# Antibody variants against CDGSH iron-sulfur domain-containing protein 3

The target is human mitochondrial CDGSH iron-sulfur domain-containing protein 3. Its site consists mostly of loops, with a short helical stretch and part of a strand.

Target sequence: ARDLNPRRDISSWLAQWFPRTPARSVVALKTPIKVELVAGKTYRWCVCGRSKKQPFCDGSHFFQRTGLSPLKFKAQETRMVALCTCKATQRPPYCDGTHRSERVQKAEVGSPL

Starting antibody variable domains: VH: QVQLVQSGAEVKKPGSSVKVSCKASGYTSTDVNSHWVRQAPGQGLEWMGIISIKEGLTYYNQRFKGRVTITADESTSTAYMELSSLRSEDTAVYYCAREKVRGLAISYWGQGTLVTVSS VL: DIVMTQTPLSLSVTPGQPASISCRSSQSLVNEFGVTYLHWYLQKPGQSPQLLIYKVSNRYSGVPDRFSGSGSGTDFTLKISRVEAEDVGVYYCMQTSKLPDTFGQGTKLEIK

Folding the sequences together gives this model.
Amino acid sequence: ARDLNPRRDISSWLAQWFPRTPARSVVALKTPIKVELVAGKTYRWCVCGRSKKQPFCDGSHFFQRTGLSPLKFKAQETRMVALCTCKATQRPPYCDGTHRSERVQKAEVGSPL
Amino acid sequence: QVQLVQSGAEVKKPGSSVKVSCKASGYTSTDVNSHWVRQAPGQGLEWMGIISIKEGLTYYNQRFKGRVTITADESTSTAYMELSSLRSEDTAVYYCAREKVRGLAISYWGQGTLVTVSS
Amino acid sequence: DIVMTQTPLSLSVTPGQPASISCRSSQSLVNEFGVTYLHWYLQKPGQSPQLLIYKVSNRYSGVPDRFSGSGSGTDFTLKISRVEAEDVGVYYCMQTSKLPDTFGQGTKLEIK
Repeated sequence: ARDLNPRRDISSWLAQWFPRTPARSVVALKTPIKVELVAGKTYRWCVCGRSKKQPFCDGSHFFQRTGLSPLKFKAQETRMVALCTCKATQRPPYCDGTHRSERVQKAEVGSPL
Repeated sequence: QVQLVQSGAEVKKPGSSVKVSCKASGYTSTDVNSHWVRQAPGQGLEWMGIISIKEGLTYYNQRFKGRVTITADESTSTAYMELSSLRSEDTAVYYCAREKVRGLAISYWGQGTLVTVSS
Repeated sequence: DIVMTQTPLSLSVTPGQPASISCRSSQSLVNEFGVTYLHWYLQKPGQSPQLLIYKVSNRYSGVPDRFSGSGSGTDFTLKISRVEAEDVGVYYCMQTSKLPDTFGQGTKLEIK
């Protein structure tokens, strides 16, 4: 419990021994997409922001050599949700309203924030 | 500690196909990409294609796209490369290679598999 | 496709002397975060290639510090400060910035 700090977090230490993730996510859209999740089904949410099938992965993370991978998740219940497309949510893969921020609204689609 | 062990040398007739296997042993992740690279006698390295082992996504060098197929079996940590419609120009050593960290440089290479296409 | 051009294609070096190998790419290898996907490999006679340098200047584990890489954008250099007999082989640069990944044509290093 004590040693999470001192002066470097775990991601900084791992970067010493492993290369940094190659790319940052880009803003795909500035509004979330509503989808119906189906209980028991596995989904792959686009992390890189480059998928042409937002909000879901289409392989762009691989073909564009981003080094990123999609966020895989299994729906626990059937329901309508709003999935993030700006790629800046604090609660991935779900929209948390971050797309409304000045930073996202001023950003260029296809660019990192 | 990580080893990539390839299937043995093959002698093939023109027009046939060859399938080379590449099994990883040791403690390596399967959430990485595997590559295939060939080298004709006295020539340089030629990149053939890449597969995401866990996802099965592939990309082939256009020069081979119609003739090369790369597959992987994550459960056995094995990648395969099949080259069809062989020609004498396909005589080469075929290497499998694997990244240590996803999206980074190739870090591990197999011993190579000589494929001789005689005509 | 990104074309990687190495010079010289062959060089002969007296033991203990430095060596320098150039690699140029037909387009920039830098991503939007300043990361450059240019790597160097050595293939010793009769062996598979081995990684020397990744991302321009990072030595891979076990690689002696007489090997160094530098460069930016489209121009890259591998230097060996003091060539030893075990350094004989063919050196390749490789880009992994954009598919298809591509190699340079190779530089054969010999001891004279």

All structures and outcomes here are computed predictions, with no experiment behind them. Numbering is sequential along each chain and follows no antibody scheme.

Initially, heavy-chain CDR-H2 rests against target F62 and F63, while heavy-chain E99 and light-chain D101 form salt bridges with target R65. Each design is compared with the baseline, the best variant so far.

## The flanks of the target helix

Does the light-chain T96E variant bind more tightly than the baseline? No, it is predicted to bind less tightly, so threonine stays. This CDR-L3 position keeps its backbone hydrogen bond to target R65, and glutamate adds salt bridges with target R20 and R65. However, the pose shifts and heavy-chain R102 loses its hydrogen bonds to the backbone of target G67 and L68. The rearrangement may cost more than the charge pairs return.

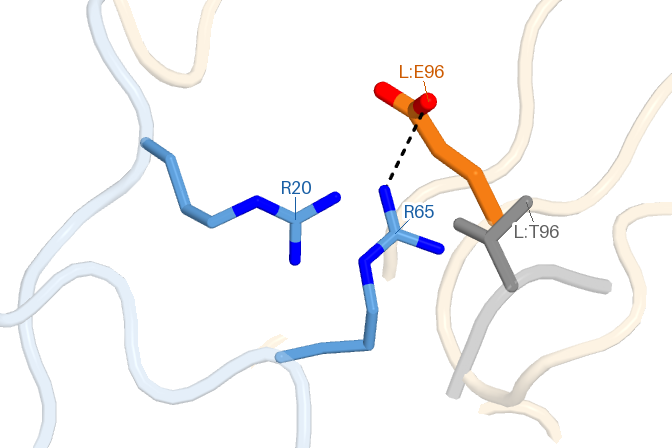
Light-chain T96E with target R20 and R65, showing the old side chain in gray, the new in orange and target residues in blue. Throughout, dashed lines are the polar contacts of just the one model drawn; the text follows the consensus of the predictions, so the two can differ.

Is the heavy-chain T58F variant a tighter or a looser binder? Neither; its predicted affinity roughly matches the baseline, which stands. Like threonine, phenylalanine at this CDR-H2 position only grazes target F62 and F63, so the ring adds little packing.

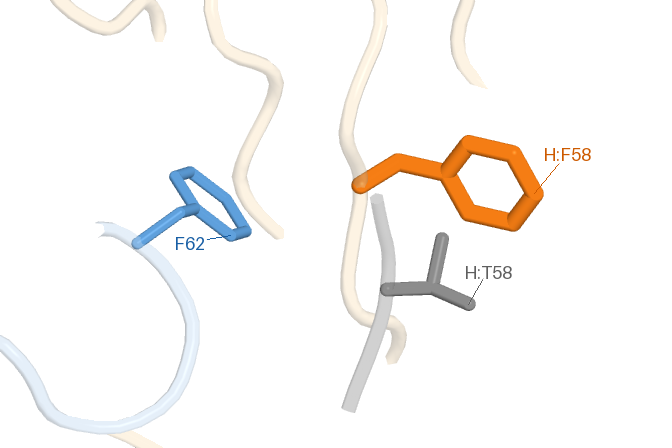
Heavy-chain T58F with target F62.

Would you expect light-chain Y37T to help the antibody engage the target? No, modelled engagement seems unaffected, and tyrosine stays. Neither residue makes a lasting target contact from this CDR-L1 position, which may explain why the ring is dispensable.

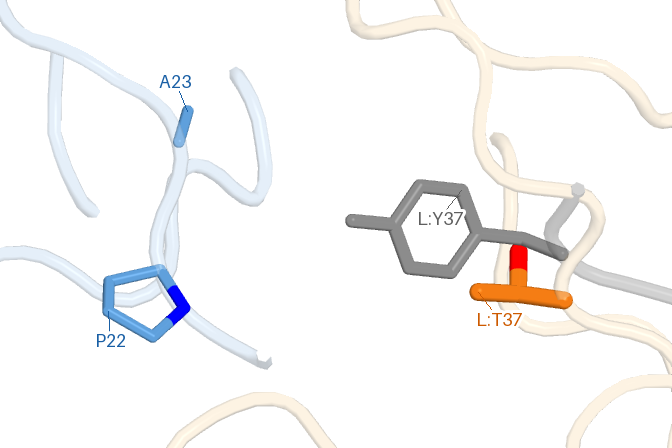
Light-chain Y37T with target P22 and A23.

Should we expect heavy-chain E55L to boost binding? No, expect a steep decline, so the replacement is dropped. The CDR-H2 glutamate hydrogen-bonds to target H61, which a leucine side chain cannot do. That loss is a plausible cause, but the variant cannot be placed reliably on the target, leaving its contacts unknown.

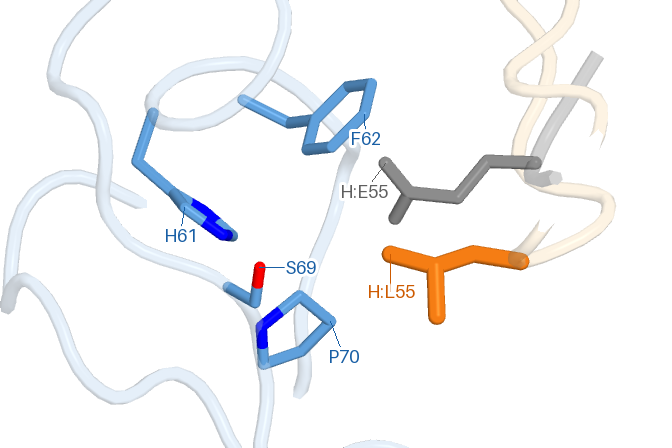
Heavy-chain E55L with target H61, F62, S69 and P70.

Does combining heavy-chain Y59V with light-chain F33V and D101E tighten binding? No, predicted binding is looser, and the baseline stands. The pose is different: heavy-chain V59 retains contact with target F63 and adds G59, while light-chain V33 leaves target A23, R24 and P112 for P19. Light-chain E101, though still acidic, loses the salt bridge to target R65. No single replacement can be blamed.

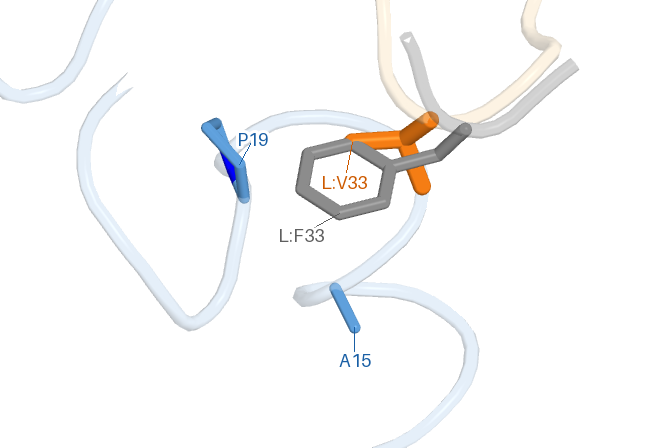
Light-chain F33V with target A15 and P19, with the old binder laid onto the new pose.

## CDR-H3 and the surrounding loops

Is the heavy-chain G103D variant a tighter or a looser binder? It is predicted to be tighter and becomes the baseline. The CDR-H3 glycine only brushes target R65, and aspartate has no stable partner on the target, so direct contact does not explain the gain.

The pose shifts, however. Heavy-chain D31 gains a hydrogen bond to target S69, and heavy-chain N33 and E55 settle against target F62 and P70, respectively. Heavy-chain R102 gives up its bonds to the target backbone. Replacing a flexible glycine may favor a different loop shape.

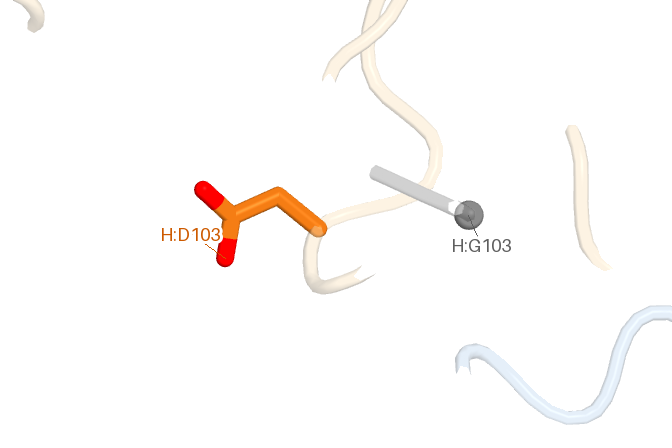
Heavy-chain G103D, with the old binder laid onto the new pose.

Would heavy-chain L57Q with light-chain F33D and V35W help engagement? No, the set is expected to hinder it and is not kept. Heavy-chain Q57 still touches target F62 and hydrogen-bonds to target R44, but loses leucine's contact with target F63. Light-chain D33 trades packing against target R24, V26 and P112 for a salt bridge with target R20. Light-chain position 35 makes no lasting contact either way. The new polar contacts may not repay the packing lost as the pose shifts, though the individual effects cannot be separated.

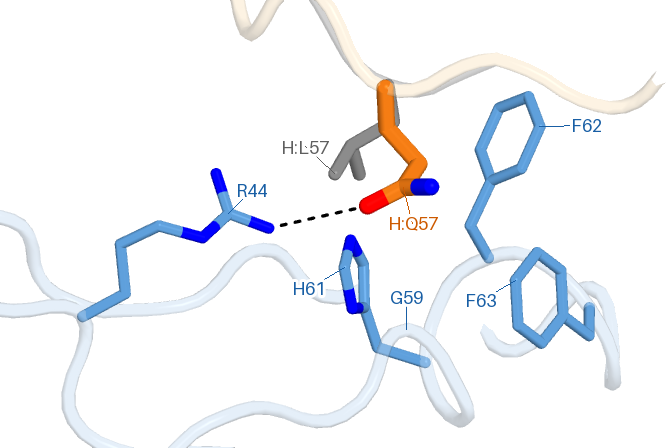
Heavy-chain L57Q with target R44, F62 and F63, with the old binder laid onto the new pose.

Should we expect heavy-chain E55R to boost binding? No, expect a large decline, so glutamate stays. In this baseline it forms a salt bridge with target R44, hydrogen-bonds to target H61 and lies against target P70. Arginine loses these interactions and puts a positive charge beside target R44. Together with the leucine result, this suggests that the position needs an acidic hydrogen-bond acceptor.

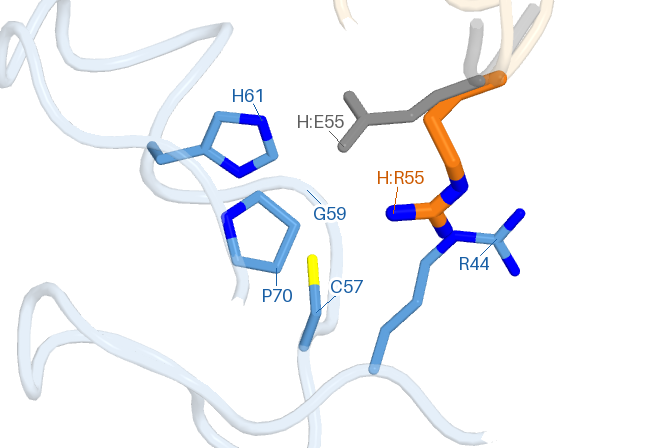
Heavy-chain E55R with target R44, H61 and P70.

## The light-chain side and its heavy-chain neighbors

Does the design with light-chain T96Y and D101Q bind more tightly? No, it is computed to bind far less tightly and is set aside. Both positions lose their links to target R65, a backbone hydrogen bond and a salt bridge respectively. The antibody takes a different pose, where tyrosine merely skims target W17. Added bulk and lost charge may together disrupt CDR-L3's fit.

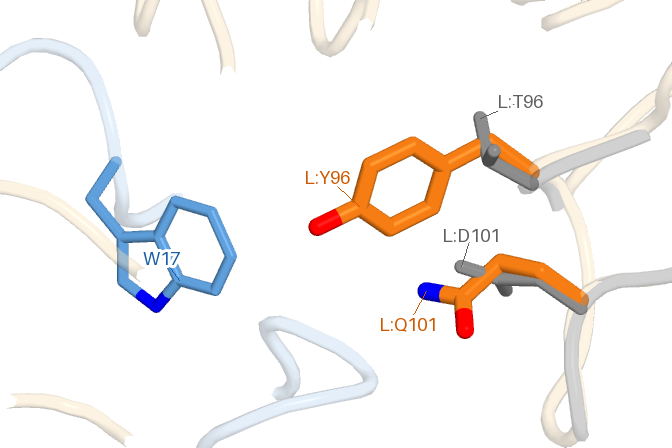
Light-chain T96Y and D101Q with target W17, with the old binder laid onto the new pose.

Does light-chain F33V alone give a tighter or a looser binder? Neither; modelled affinity is about the same, and phenylalanine stays. The smaller valine exchanges target R24, V26 and P112 for A23 and T66. Light-chain E32 loses its salt bridge with target R50, while heavy-chain E74 gains one with target K72. These exchanges may roughly cancel.

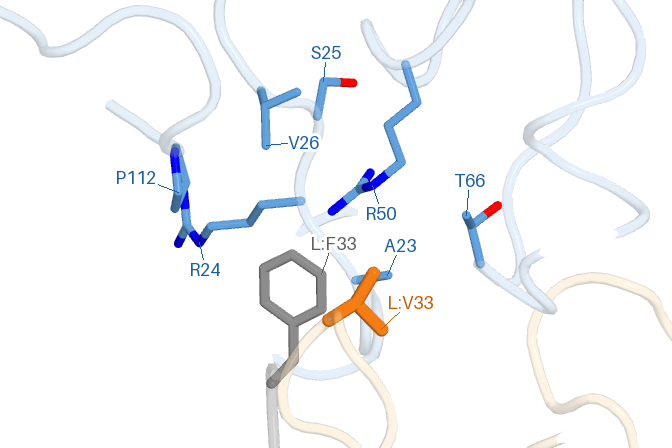
Light-chain F33V with target A23, R24, V26, T66 and P112.

Would you expect heavy-chain A105Y with light-chain S97L to help engagement? Yes, the pair is predicted to help, and both enter the baseline. The contacts do not explain why. Before and after, heavy-chain position 105 in CDR-H3 has no persistent target contact, and light-chain position 97 in CDR-L3 only grazes target R65. The larger side chains might support the loops internally, but neither can be credited alone.

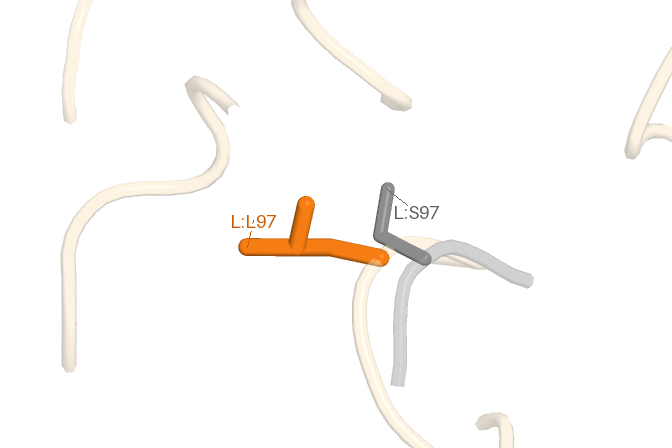
Light-chain S97L in close-up.

Should heavy-chain S29D with light-chain D101S boost binding? No, expect little change, and the baseline stands. Heavy-chain position 29 in CDR-H1 has no regular target partner in either form. Light-chain S101 gives up the salt bridge to target R65, so that bridge appears dispensable here. A new bridge from heavy-chain D103 to target R20 may compensate.

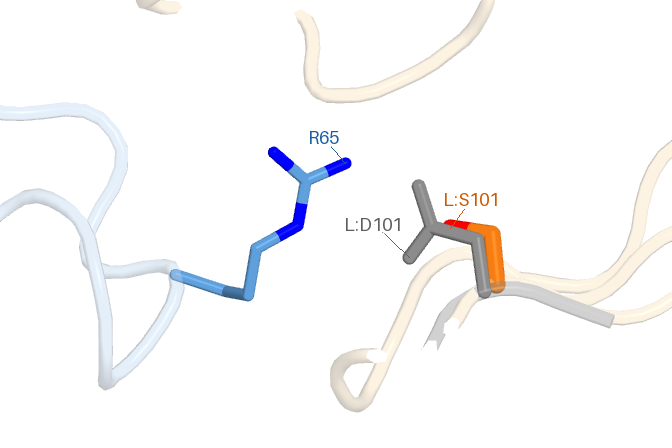
Light-chain D101S with target R65.

## CDR-H3 and the interface rim

Does the heavy-chain K100R variant bind more tightly? No, it is predicted to bind about as tightly, leaving the baseline unchanged. The replacement preserves the positive charge, and neither side chain holds a target contact from this CDR-H3 position.

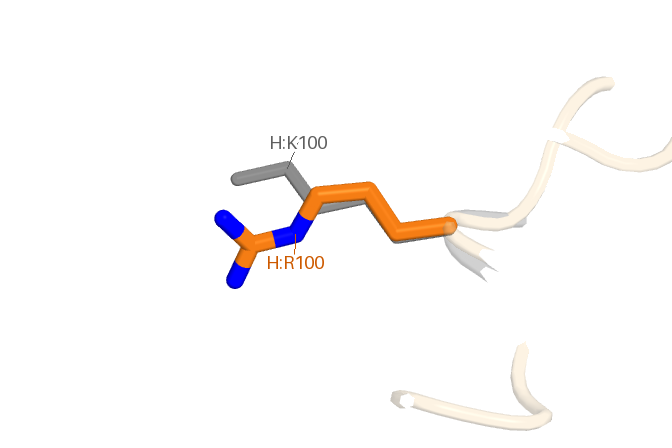
Heavy-chain K100R in close-up.

Is the design with light-chain F33W and S57W a tighter or a looser binder? It is predicted to be looser, so neither replacement is kept. Light-chain W33 retains target R24 and P112 but loses V26. In CDR-L2, light-chain W57 reaches target L4, N5 and P6, where serine had no stable contact. Holding this possibly flexible end of the target could carry a cost, though either tryptophan may be responsible.

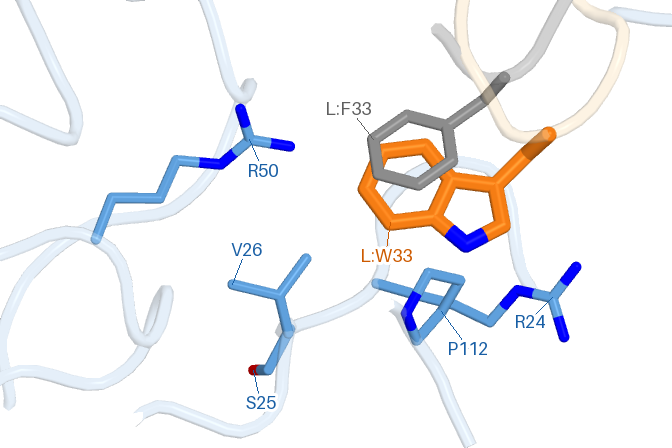
Light-chain F33W with target R24, V26 and P112.

Would heavy-chain K100R with light-chain E32S help engagement? No, modelled engagement seems unaffected, and the baseline stands. Serine removes the CDR-L1 salt bridge to target R50, and the new arginine sits near the like charge of target R20. Both look unfavorable, but exposed charges are often screened by water, and new packing of heavy-chain R102 and D103 against target R20 may offset them.

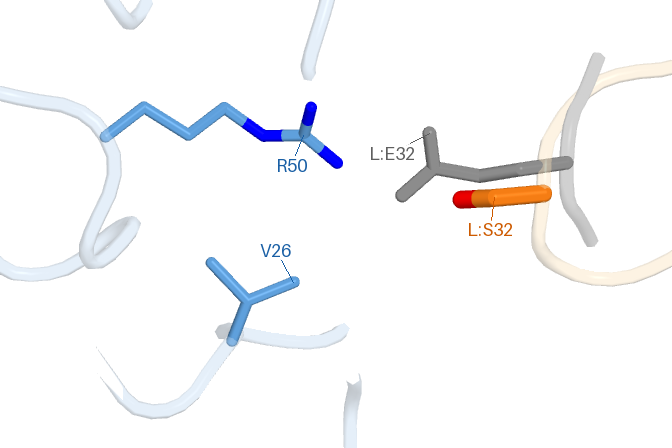
Light-chain E32S with target V26 and R50.

Should we expect heavy-chain S29D and K100R with light-chain D101S to boost binding? Yes, a slight boost is predicted, and all three are carried forward. Neither heavy-chain position contacts the target steadily, and light-chain S101 again loses the bridge to target R65. Heavy-chain D31 regains its hydrogen bond to target S69, but it also did so without K100R, to no net benefit. Since K100R alone was neutral too, the small gain seems to belong to the combination, for reasons the contacts leave unclear.

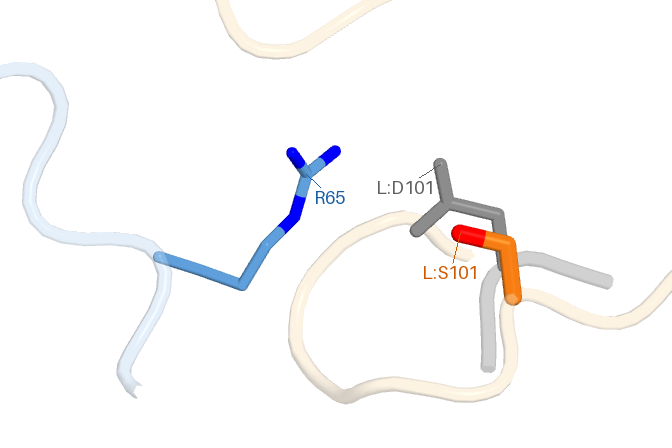
Light-chain D101S with target R65.

## The whole interface

This last design is the best of the series, with a confidently modelled interface and far better predicted binding than the start. It carries heavy-chain S29D, K100R, G103D and A105Y, and light-chain S97L and D101S.

Final sequence: VH: QVQLVQSGAEVKKPGSSVKVSCKASGYTDTDVNSHWVRQAPGQGLEWMGIISIKEGLTYYNQRFKGRVTITADESTSTAYMELSSLRSEDTAVYYCARERVRDLYISYWGQGTLVTVSS VL: DIVMTQTPLSLSVTPGQPASISCRSSQSLVNEFGVTYLHWYLQKPGQSPQLLIYKVSNRYSGVPDRFSGSGSGTDFTLKISRVEAEDVGVYYCMQTLKLPSTFGQGTKLEIK

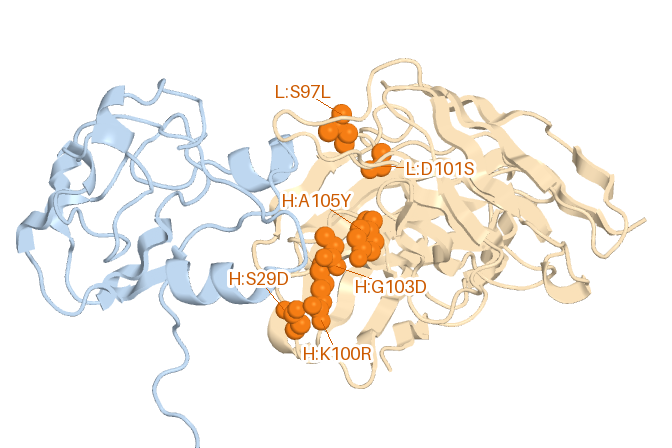
The final complex, with the target pale blue, the binder pale orange and side chains that differ from the start as orange spheres.

The predictions most clearly favor glutamate at heavy-chain position 55, facing target R44 and H61. Beside it, heavy-chain N33, I50, S52, L57 and Y59 cover target F62 and F63 with a mix of hydrophobic and small polar side chains. Target R65 is held by acidic heavy-chain E99, a backbone hydrogen bond with light-chain T96, and nonpolar packing from heavy-chain L104 and light-chain L99.

Away from direct contact, the predictions favor aspartate over glycine at heavy-chain position 103, and the pairing of heavy-chain Y105 with light-chain L97. They tolerate phenylalanine or valine at light-chain position 33 and, in the combinations tried, serine in place of light-chain E32 or D101.

They disfavor leucine or arginine at heavy-chain position 55, glutamate at light-chain position 96, and the light-chain pairs T96Y with D101Q and F33W with S57W. Extra salt bridges or bulky rim contacts do not by themselves improve predicted binding to this target.